The target is microtubule-associated proteins 1A/1B light chain 3C, from Pancrustacea.

Target sequence: MKLYEVKAEASRQQEVANIRSKFPNKIPVVVERYAKESTLPVLDKTKFLVPQELTMSQFVTILRNRMQLQSTMSFYLLVNNRSLVSLSRPLSEVYRECRDDDGFLYVTYASQEVFG

Starting nanobody sequence: EVQLVESGGGLVQPGGSLRLSCAASGFNFEYTNMSWVRQAPGKGLEWVAVIWAFGSSTDYVDSVKGRFTISRDNAKKSLYLQMNSLRAEDTAVYYCARVRIEEYYTVSSVDVRGQGTLVTVSS

Here is the predicted structure of the unmutated complex.
């Protein structure tokens, strides 16, 4: 178990509580590049406040646009680095079911569907 | 090439209204989060409002909440700022900007390309 969980989890929990108080209609999301990814560009690990009614499909489109990906480039979002979610689902539903114990929703992007 | 062209500024009395427009080209406007920022005389840039791609999610700096409304028309590739109940402290050059990658509530990195449009609120 890492120092991350003793000190940083409490700080992350407080950060989420503060965010939810200020922006009750937003979902706090951490977007990461899949560890074995070799073709998609690096995004800085970025905390996003995402509208709760935004669908996963719409979020994918926003991220593809930010990365300037051509339409032929494959792009997948994985929740908790292990599962694809239905693209029609709003982030509020995904958050309720899949948020981490610290209160953030962690999503990972990859160019290949690697769960197989 | 990316272009952002602001218009609609002018001289207005306190309590008045103006509607600013921004014509965008050279990028996928529909999929891009957009913002208005302003620079008052002798001051730095201040973030004013943001509108997310795909719709109506918006946020505002506290000083303009309830008075300003950001909107977009994706078919016309246009961004708008309706400003009501204007005050002397709203005097500034207003710029339309793309929102780059970052955490929304902590820092907004914006891409300002235009000359801006001057709004002067004076009696």
């Amino acid at each position: 178990m890492k120092l991350y969980e003793v000190k940083a989890e409490a700080s992350r929990q407080q950060e989420v509580a503060n965010i939810r108080s200020k922006f009750p209609n937003k979902i706090p999301v951490v977007v990461e590049r899949y560890a074995k990814e070799s073709t998609l560009p690096v995004l800085d690990k970025t905390k996003f406040l995402v509208p709760q009614e935004l669908t996963m499909s719409q979020f994918v489109t926003i991220l593809r646009n930010r990365m300037q990906l051509q339409s032929t480039m494959s792009f997948y979002l994985l929740v908790n680095n292990r599962s694809l979610v239905s693209l029609s689902r709003p982030l509020s539903e995904v958050y309720r079911e899949c948020r981490d114990d610290d209160g953030f929703l962690y999503v990972t992007y990859a160019s290949q569907e690697v769960f197989g | 090439e990316v272009q952002l062209v602001e218009s609609g500024g002018g001289l207005v009395q306190p309590g008045g209204s103006l509607r600013l427009s921004c014509a965008a080209s050279g990028f996928n406007f529909e999929y891009t989060n957009m913002s208005w920022v302003r620079q008052a005389p002798g001051k730095g840039l201040e973030w004013v409002a943001v509108i997310w791609a795909f719709g109506s999610s918006t946020d505002y700096v506290d000083s303009v909440k309830g008075r300003f409304t950001i909107s977009r028309d994706n078919a016309k590739k246009s961004l708008y700022l309706q400003m009501n109940s204007l005050r002397a402290e709203d005097t500034a050059v207003y710029y339309c900007a793309r929102v780059r990658i970052e955490e929304y509530y902590t820092v907004s990195s914006v891409d300002v390309r235009g000359q801006g449009t001057l709004v002067t609120v004076s009696s």

All structures and outcomes here are computed predictions, plausible but untested by experiment.

Problem: The binder takes proline in place of Ile101 and serine in place of Thr106, both in CDR3. How does it compare with the start?

Solution: The modelled interface improves greatly, and this becomes the running best. Ile101 touches only the target's Arg66, whereas proline also reaches Phe48 and Ile62, and the binder's Glu102 gains contact with that same phenylalanine. Position 106 has no steady contact either way. Proline's rigid ring may settle the loop against a hydrophobic patch, though its effect is not separated from serine's.

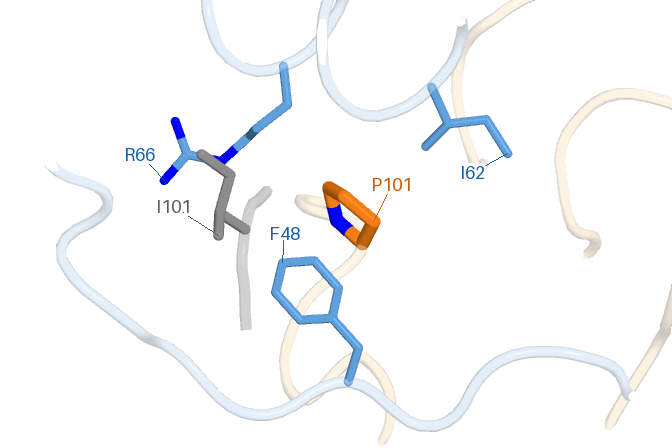
Proline (orange) in place of Ile101 (gray), with the target's Phe48, Ile62 and Arg66 in blue and the old binder laid onto the new pose. Here and below, any dashes link polar atoms that lie close in one sampled model; the text goes by what most predictions agree on, which may be fewer bonds.

Problem: What follows from glycine in place of Ser56 and tyrosine in place of Ser57 in the binder's CDR2?

Solution: The pair is predicted to be highly damaging and is dropped. Ser57 hydrogen-bonds to the target's Lys26 and rests against Pro51, while the binder's Ser56 only grazes the surface. The variant has no reliable placement, so its contacts are unknown. Tyrosine may be too bulky here, or glycine may loosen the loop.

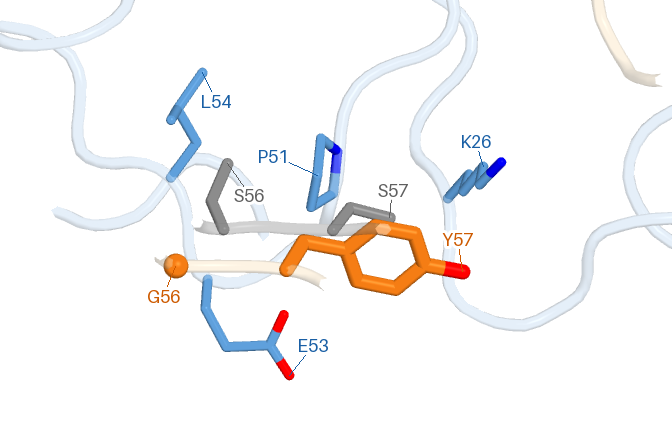
Tyrosine in place of Ser57 and glycine in place of Ser56, near the target's Lys26, Pro51, Glu53 and Leu54.

Problem: How does the binder fare with glutamine in place of Tyr31 in CDR1 and phenylalanine in place of Trp52 in CDR2?

Solution: The modelled interface deteriorates sharply, so the running best stands. Tyr31 lies against the target's Thr61 and Asn65, and the binder's Trp52 covers a hydrophobic patch formed by Leu49, Val50, Pro51 and Ile62. No dependable binding position emerges for the variant, perhaps because the smaller side chains bury less of these surfaces.

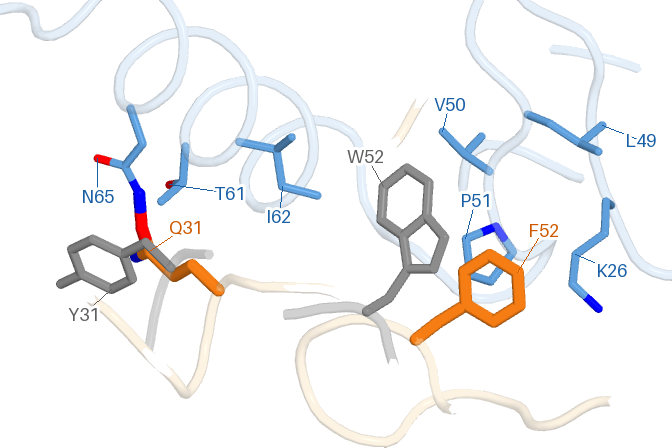
Phenylalanine in place of Trp52 and glutamine in place of Tyr31, with target residues including Leu49, Pro51, Ile62 and Asn65.

Problem: This step puts leucine in place of Phe54 and asparagine in place of Ser56, both in the binder's CDR2. What is the effect?

Solution: It is expected to hurt badly, and neither substitution is kept. Phe54 sits on the target's helix at Gln58, Thr61 and Ile62, while the binder's Ser56 makes only glancing contact. The variant's pose is uncertain. Leucine is still hydrophobic, but may cover the helix less well than a flat ring does.

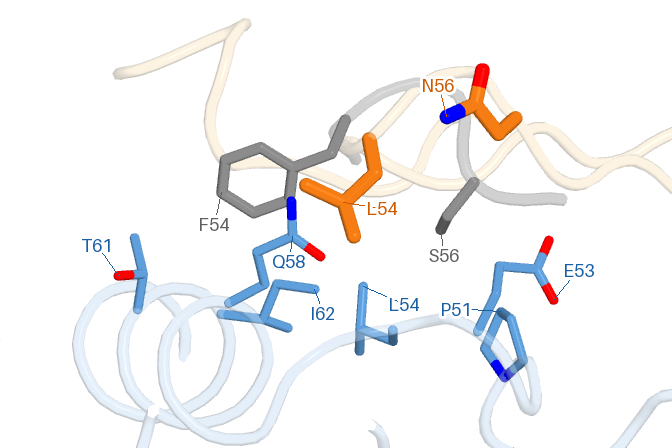
Leucine in place of Phe54 and asparagine in place of Ser56, overlaid on the earlier pose by the target's Pro51, Gln58, Thr61 and Ile62.

Problem: What happens with serine in place of Trp52 in the binder's CDR2 and proline in place of Tyr105 in CDR3?

Solution: This is predicted to be severely damaging and is set aside. The binder loses both the indole on the target's hydrophobic patch and the ring against the target's Phe23 and Leu49, and no convincing complex forms. Serine probably leaves a gap, and proline may also distort the loop.

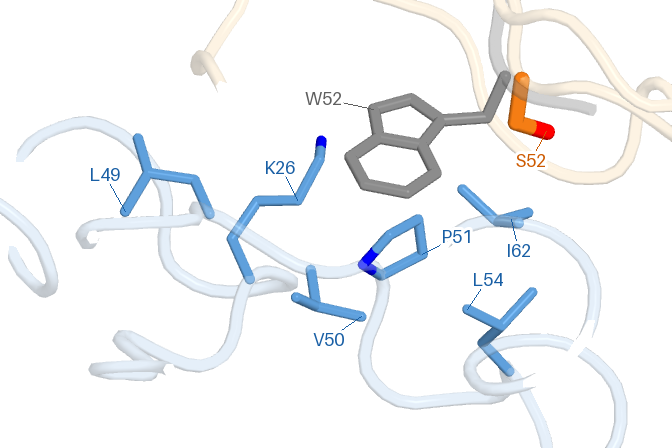
Serine in place of Trp52, overlaid on the earlier pose beside the target's Leu49, Val50, Pro51, Leu54 and Ile62.

Problem: The binder receives leucine in place of Phe54 in CDR2 and threonine in place of Ser106 in CDR3. How does it fare?

Solution: The modelled interface deteriorates greatly, and the running best is unchanged. The variant cannot be placed reliably. Threonine merely restores the starting residue at a position without steady contact, so suspicion falls on losing the aromatic ring from the target's helix, although leucine is never tested alone.

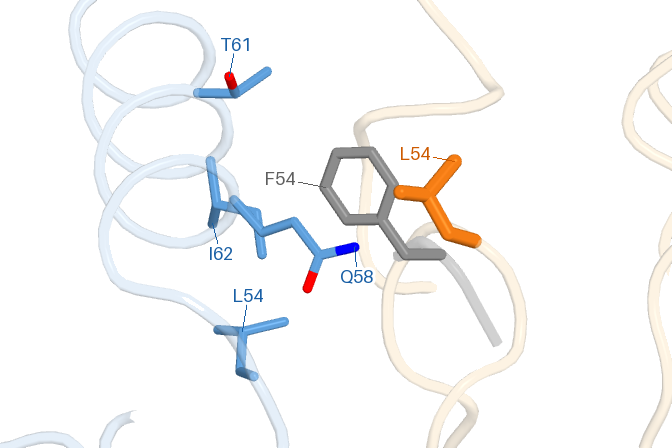
Leucine in place of Phe54, overlaid on the earlier pose with the target's Leu54, Gln58, Thr61 and Ile62.

Problem: What comes of glutamate in place of both Asp59 in the binder's CDR2 and Ser108 in CDR3?

Solution: The step is predicted to be advantageous, and both substitutions join the running best. Glu59 keeps aspartate's salt bridge to the target's Lys26 and adds packing against that lysine and Phe23, plausibly because its extra methylene extends its reach. The binder's Ser108 brushes the target's Lys45, whereas its replacement has no steady partner, so the visible gain lies at position 59.

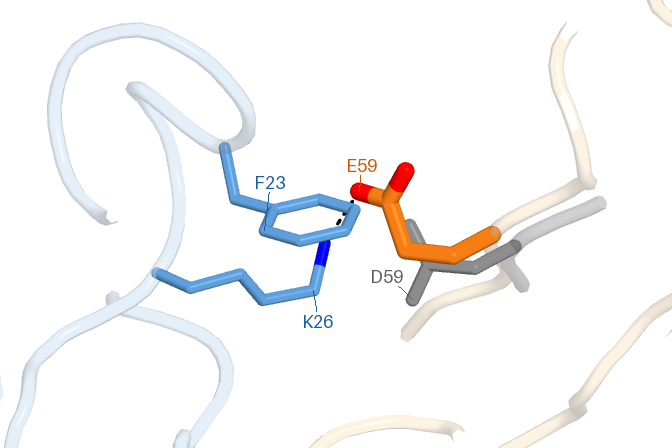
Glutamate in place of Asp59, with the target's Phe23 and Lys26.

Problem: How does the binder respond to arginine in place of Ser56 in CDR2 and aspartate in place of Tyr104 in CDR3?

Solution: These substitutions are expected to hurt severely and are discarded. Ser56 skims the target's Pro51, Glu53 and Leu54, while the binder's Tyr104 leans on the target's Ile19, Lys47, Phe48 and Leu49. The new pose is unresolved. Arginine may crowd the edge of the site, or aspartate may bring a charge too near nonpolar residues.

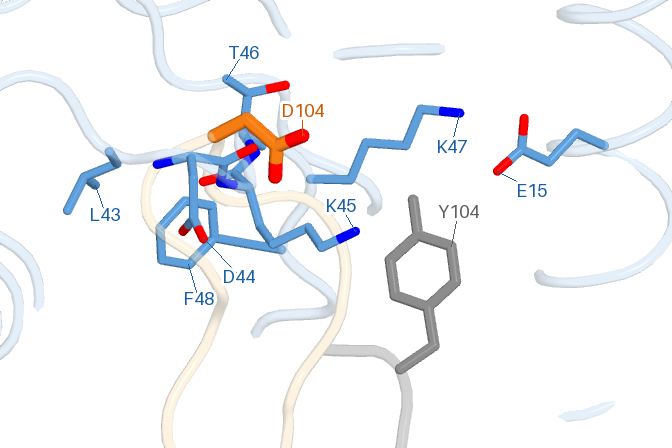
Aspartate in place of Tyr104, overlaid on the earlier pose near the target's Asp44, Lys45, Lys47 and Phe48.

Problem: Consider histidine in place of Thr32 in the binder's CDR1 and asparagine in place of Tyr105 in CDR3. What results?

Solution: The modelled interface deteriorates steeply, and the pair is dropped. Thr32 hydrogen-bonds to the target's Asn65. The binder's Tyr105 now lies against the target's Phe23, Lys26 and Leu49, with a hydrogen bond to the Leu49 backbone. The variant finds no trustworthy pose, possibly because asparagine is too short to cover that surface or histidine too large for threonine's spot.

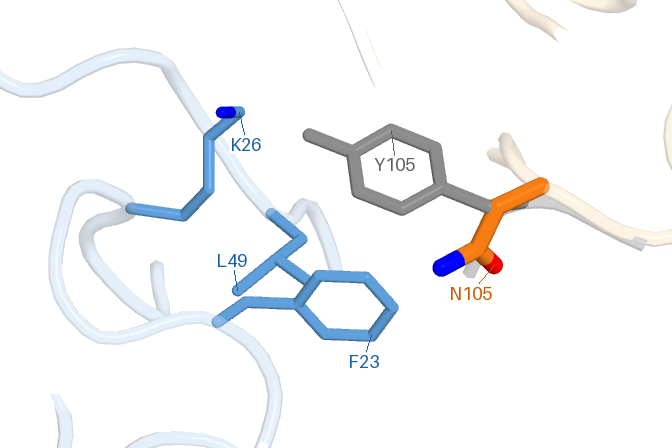
Asparagine in place of Tyr105, overlaid on the earlier pose with the target's Phe23, Lys26 and Leu49.

Problem: The binder takes alanine in place of Gly55 in CDR2 and glutamine in place of Tyr104 in CDR3. What is the effect?

Solution: The modelled interface improves, giving a new running best. The contacts do not explain why: position 55 has no steady partner before or after, and glutamine gives up tyrosine's packing on the target's Ile19, Lys47, Phe48 and Leu49. Alanine might stiffen CDR2, but the safer inference is that the ring at binder position 104 is dispensable.

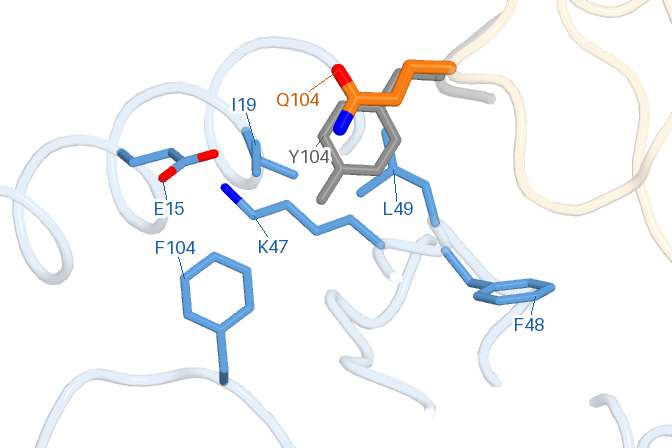
Glutamine in place of Tyr104, with target residues including Ile19, Lys47, Phe48 and Leu49.

Problem: What follows from histidine in place of Tyr31 in the binder's CDR1 and leucine in place of Glu59 in CDR2?

Solution: The combination is predicted to be very damaging and is not kept. Leucine cannot reproduce glutamate's salt bridge to the target's Lys26, and histidine offers a smaller ring to the target's Thr61 and Asn65. Either change could explain why the variant has no well-defined position.

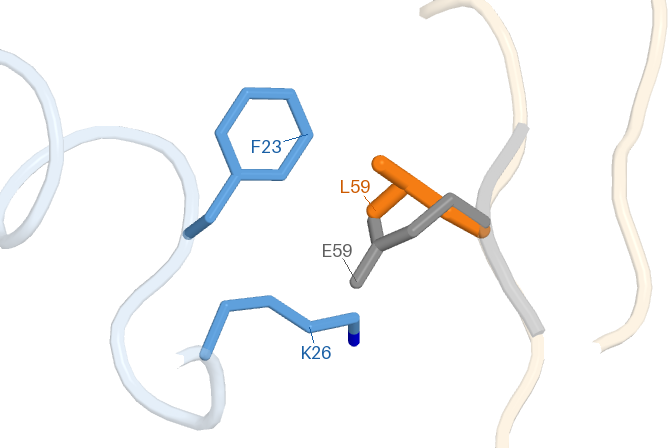
Leucine in place of Glu59, overlaid on the earlier pose by the target's Phe23 and Lys26.

Problem: How does the binder fare with isoleucine in place of Glu59 in CDR2 and alanine in place of Glu102 in CDR3?

Solution: This step is expected to hurt greatly, so the running best stays. The two glutamates form salt bridges with the target's Lys26 and Arg66 respectively, and the second also touches Lys45 and Phe48. No reliable complex is predicted without them. Those charge pairs probably matter, even though the binder's Glu102 sits near the target's like-charged Asp44.

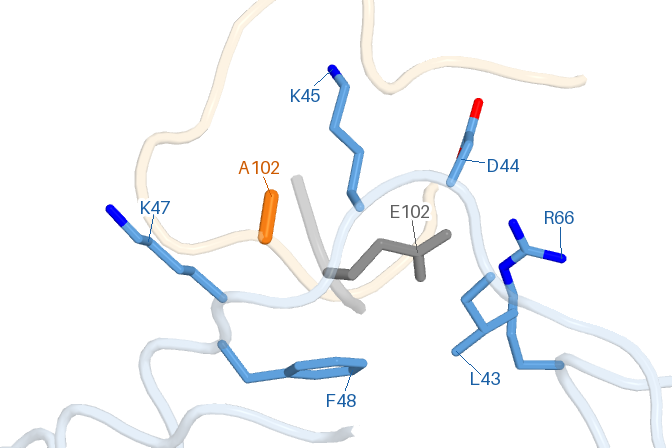
Alanine in place of Glu102, overlaid on the earlier pose among the target's Asp44, Lys45, Phe48 and Arg66.

Problem: Within the binder's CDR3, what do tyrosine in place of Glu103 and histidine in place of Tyr105 do?

Solution: They are predicted to be strongly damaging and are left behind. The new arrangement is uncertain, but tyrosine cannot keep glutamate's salt bridge to the target's Lys45. Histidine may also be too short to preserve the packing on the target's Phe23 and the hydrogen bond to its Leu49 backbone.

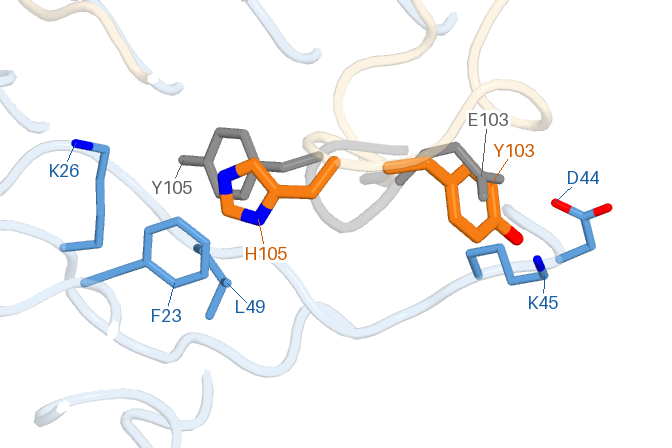
Histidine in place of Tyr105 and tyrosine in place of Glu103, overlaid on the earlier pose with the target's Phe23, Lys26, Lys45 and Leu49.

Problem: The binder receives leucine in place of Phe54 in CDR2 and arginine in place of Pro101 in CDR3. What happens?

Solution: The modelled interface deteriorates drastically, and neither is retained. As in the other steps with leucine at 54, no credible pose emerges. Arginine may add trouble of its own, bringing a long, positive side chain to where compact proline meets the target's Phe48, Ile62 and positively charged Arg66.

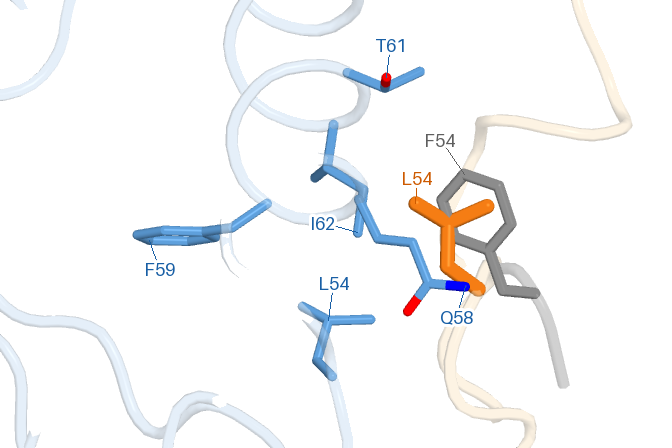
Leucine in place of Phe54, overlaid on the earlier pose near the target's Gln58, Phe59, Thr61 and Ile62.

Problem: What comes of alanine in place of Pro101 and glutamate in place of Gln104 in the binder's CDR3?

Solution: The pair is expected to hurt a great deal and is dropped. Alanine keeps contact with the target's Phe48 but loses Ile62 and Arg66, and the binder's Glu102 stops packing against that arginine. The new glutamate only grazes the target's Leu49. A salt bridge gained between the binder's Glu103 and the target's Lys47 does not compensate. This fits the idea that proline shapes the loop, though the added charge may contribute.

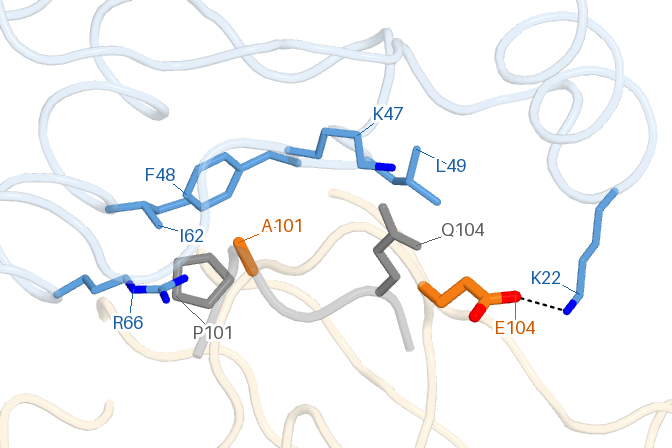
Alanine in place of Pro101 and glutamate in place of Gln104, with the target's Lys47, Phe48, Leu49, Ile62 and Arg66.

Problem: How does the binder respond to serine in place of Thr32 in CDR1 and tryptophan in place of Glu103 in CDR3?

Solution: The step is predicted to be tolerated, with about the same result, and the running best remains. Serine's hydroxyl preserves the hydrogen bond to the target's Asn65. Tryptophan loses the salt bridge to the target's Lys45 but still lies against it, suggesting that this charge pair is optional.

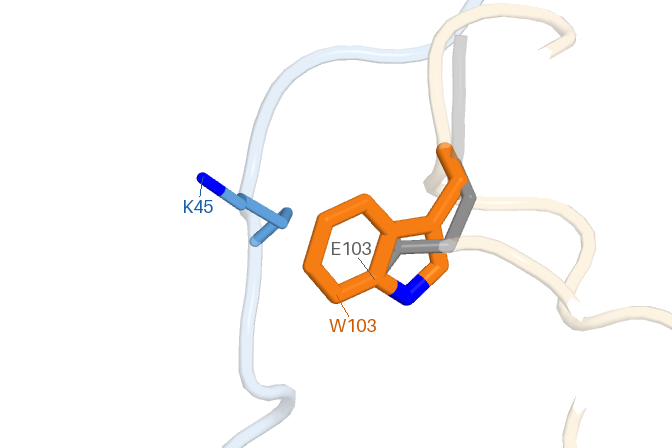
Tryptophan in place of Glu103, beside the target's Lys45.

Problem: Consider arginine in place of Tyr31 in the binder's CDR1 and tryptophan in place of Phe54 in CDR2. What results?

Solution: The modelled interface deteriorates severely, and both are discarded. The original rings share the target's helix, tyrosine at Thr61 and Asn65, phenylalanine at Gln58, Thr61 and Ile62. The variant cannot be positioned with confidence. Tryptophan may be too large, or flexible arginine a poor stand-in for a ring.

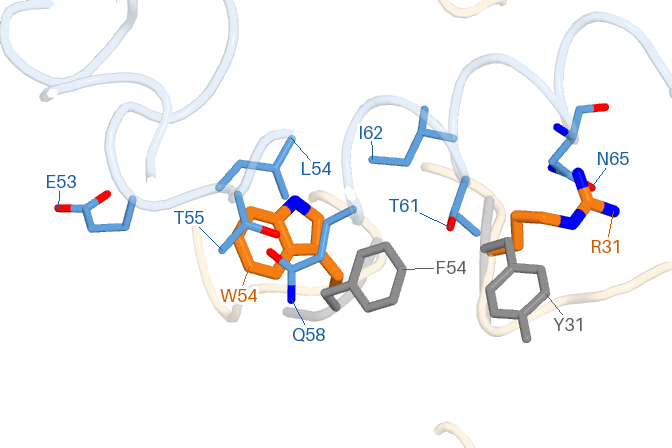
Tryptophan in place of Phe54 and arginine in place of Tyr31, overlaid on the earlier pose along the target's Gln58, Thr61, Ile62 and Asn65.

Problem: The binder takes aspartate in place of Glu59 in CDR2 and tryptophan in place of Gln104 in CDR3. How does it fare?

Solution: This is predicted to be damaging and is not adopted. Aspartate keeps the salt bridge to the target's Lys26 but loses the packing on it and on Phe23. Tryptophan contacts the target's Phe23, Lys26 and Leu49 and hydrogen-bonds to the Leu49 backbone, while the binder's Tyr105 loses that bond and its contact with the lysine. The two aromatic residues seem to compete for one site.

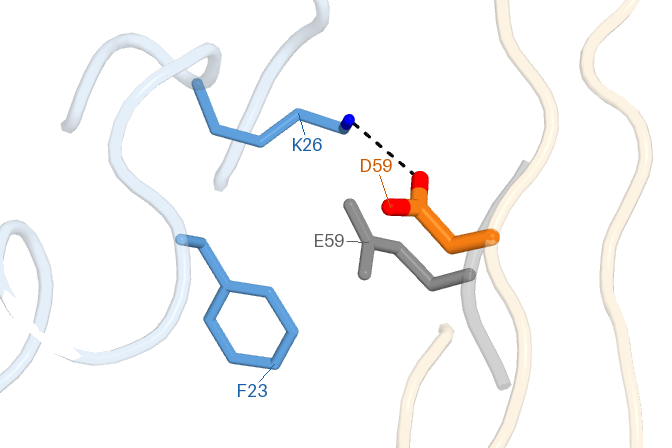
Aspartate in place of Glu59, with the target's Phe23 and Lys26.

The best design overall carries Ala55, Glu59, Pro101, Gln104, Ser106 and Glu108. Its modelled interface improves greatly on the start and is predicted with confidence.

Final sequence: EVQLVESGGGLVQPGGSLRLSCAASGFNFEYTNMSWVRQAPGKGLEWVAVIWAFASSTEYVDSVKGRFTISRDNAKKSLYLQMNSLRAEDTAVYYCARVRPEEQYSVESVDVRGQGTLVTVSS

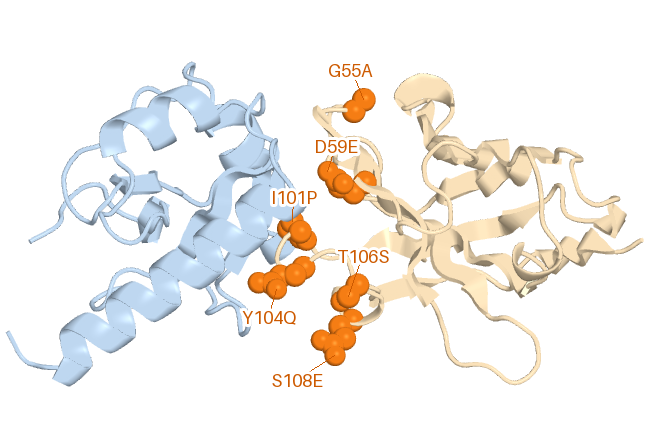
The whole final complex, with the target pale blue, the binder pale orange and the side chains that differ from the start as orange spheres.

Against this target, the predictions favor a binder built around four aromatic residues. Trp52 covers the hydrophobic patch around the target's Leu49 and Ile62. The binder's Tyr31 and Phe54 lie along the helix, and its Tyr105 meets the target's Phe23 and the Leu49 backbone. They also favor proline at binder position 101, against the target's Phe48, Ile62 and Arg66.

Around this core, the preferred binder has glutamates at 59 and 102, paired with the target's Lys26 and Arg66, and small hydroxyl side chains at 32 and 57, bonded to the target's Asn65 and Lys26. Binder position 103 can accept tryptophan, and 104 does well with a neutral glutamine that makes no steady contact.

The predictions weigh against resizing the four aromatics, replacing the proline, making 59 or 102 nonpolar, adding bulk at 56 or 57, or putting an acid or tryptophan at 104. Because every step changes two residues, each of these preferences remains an inference.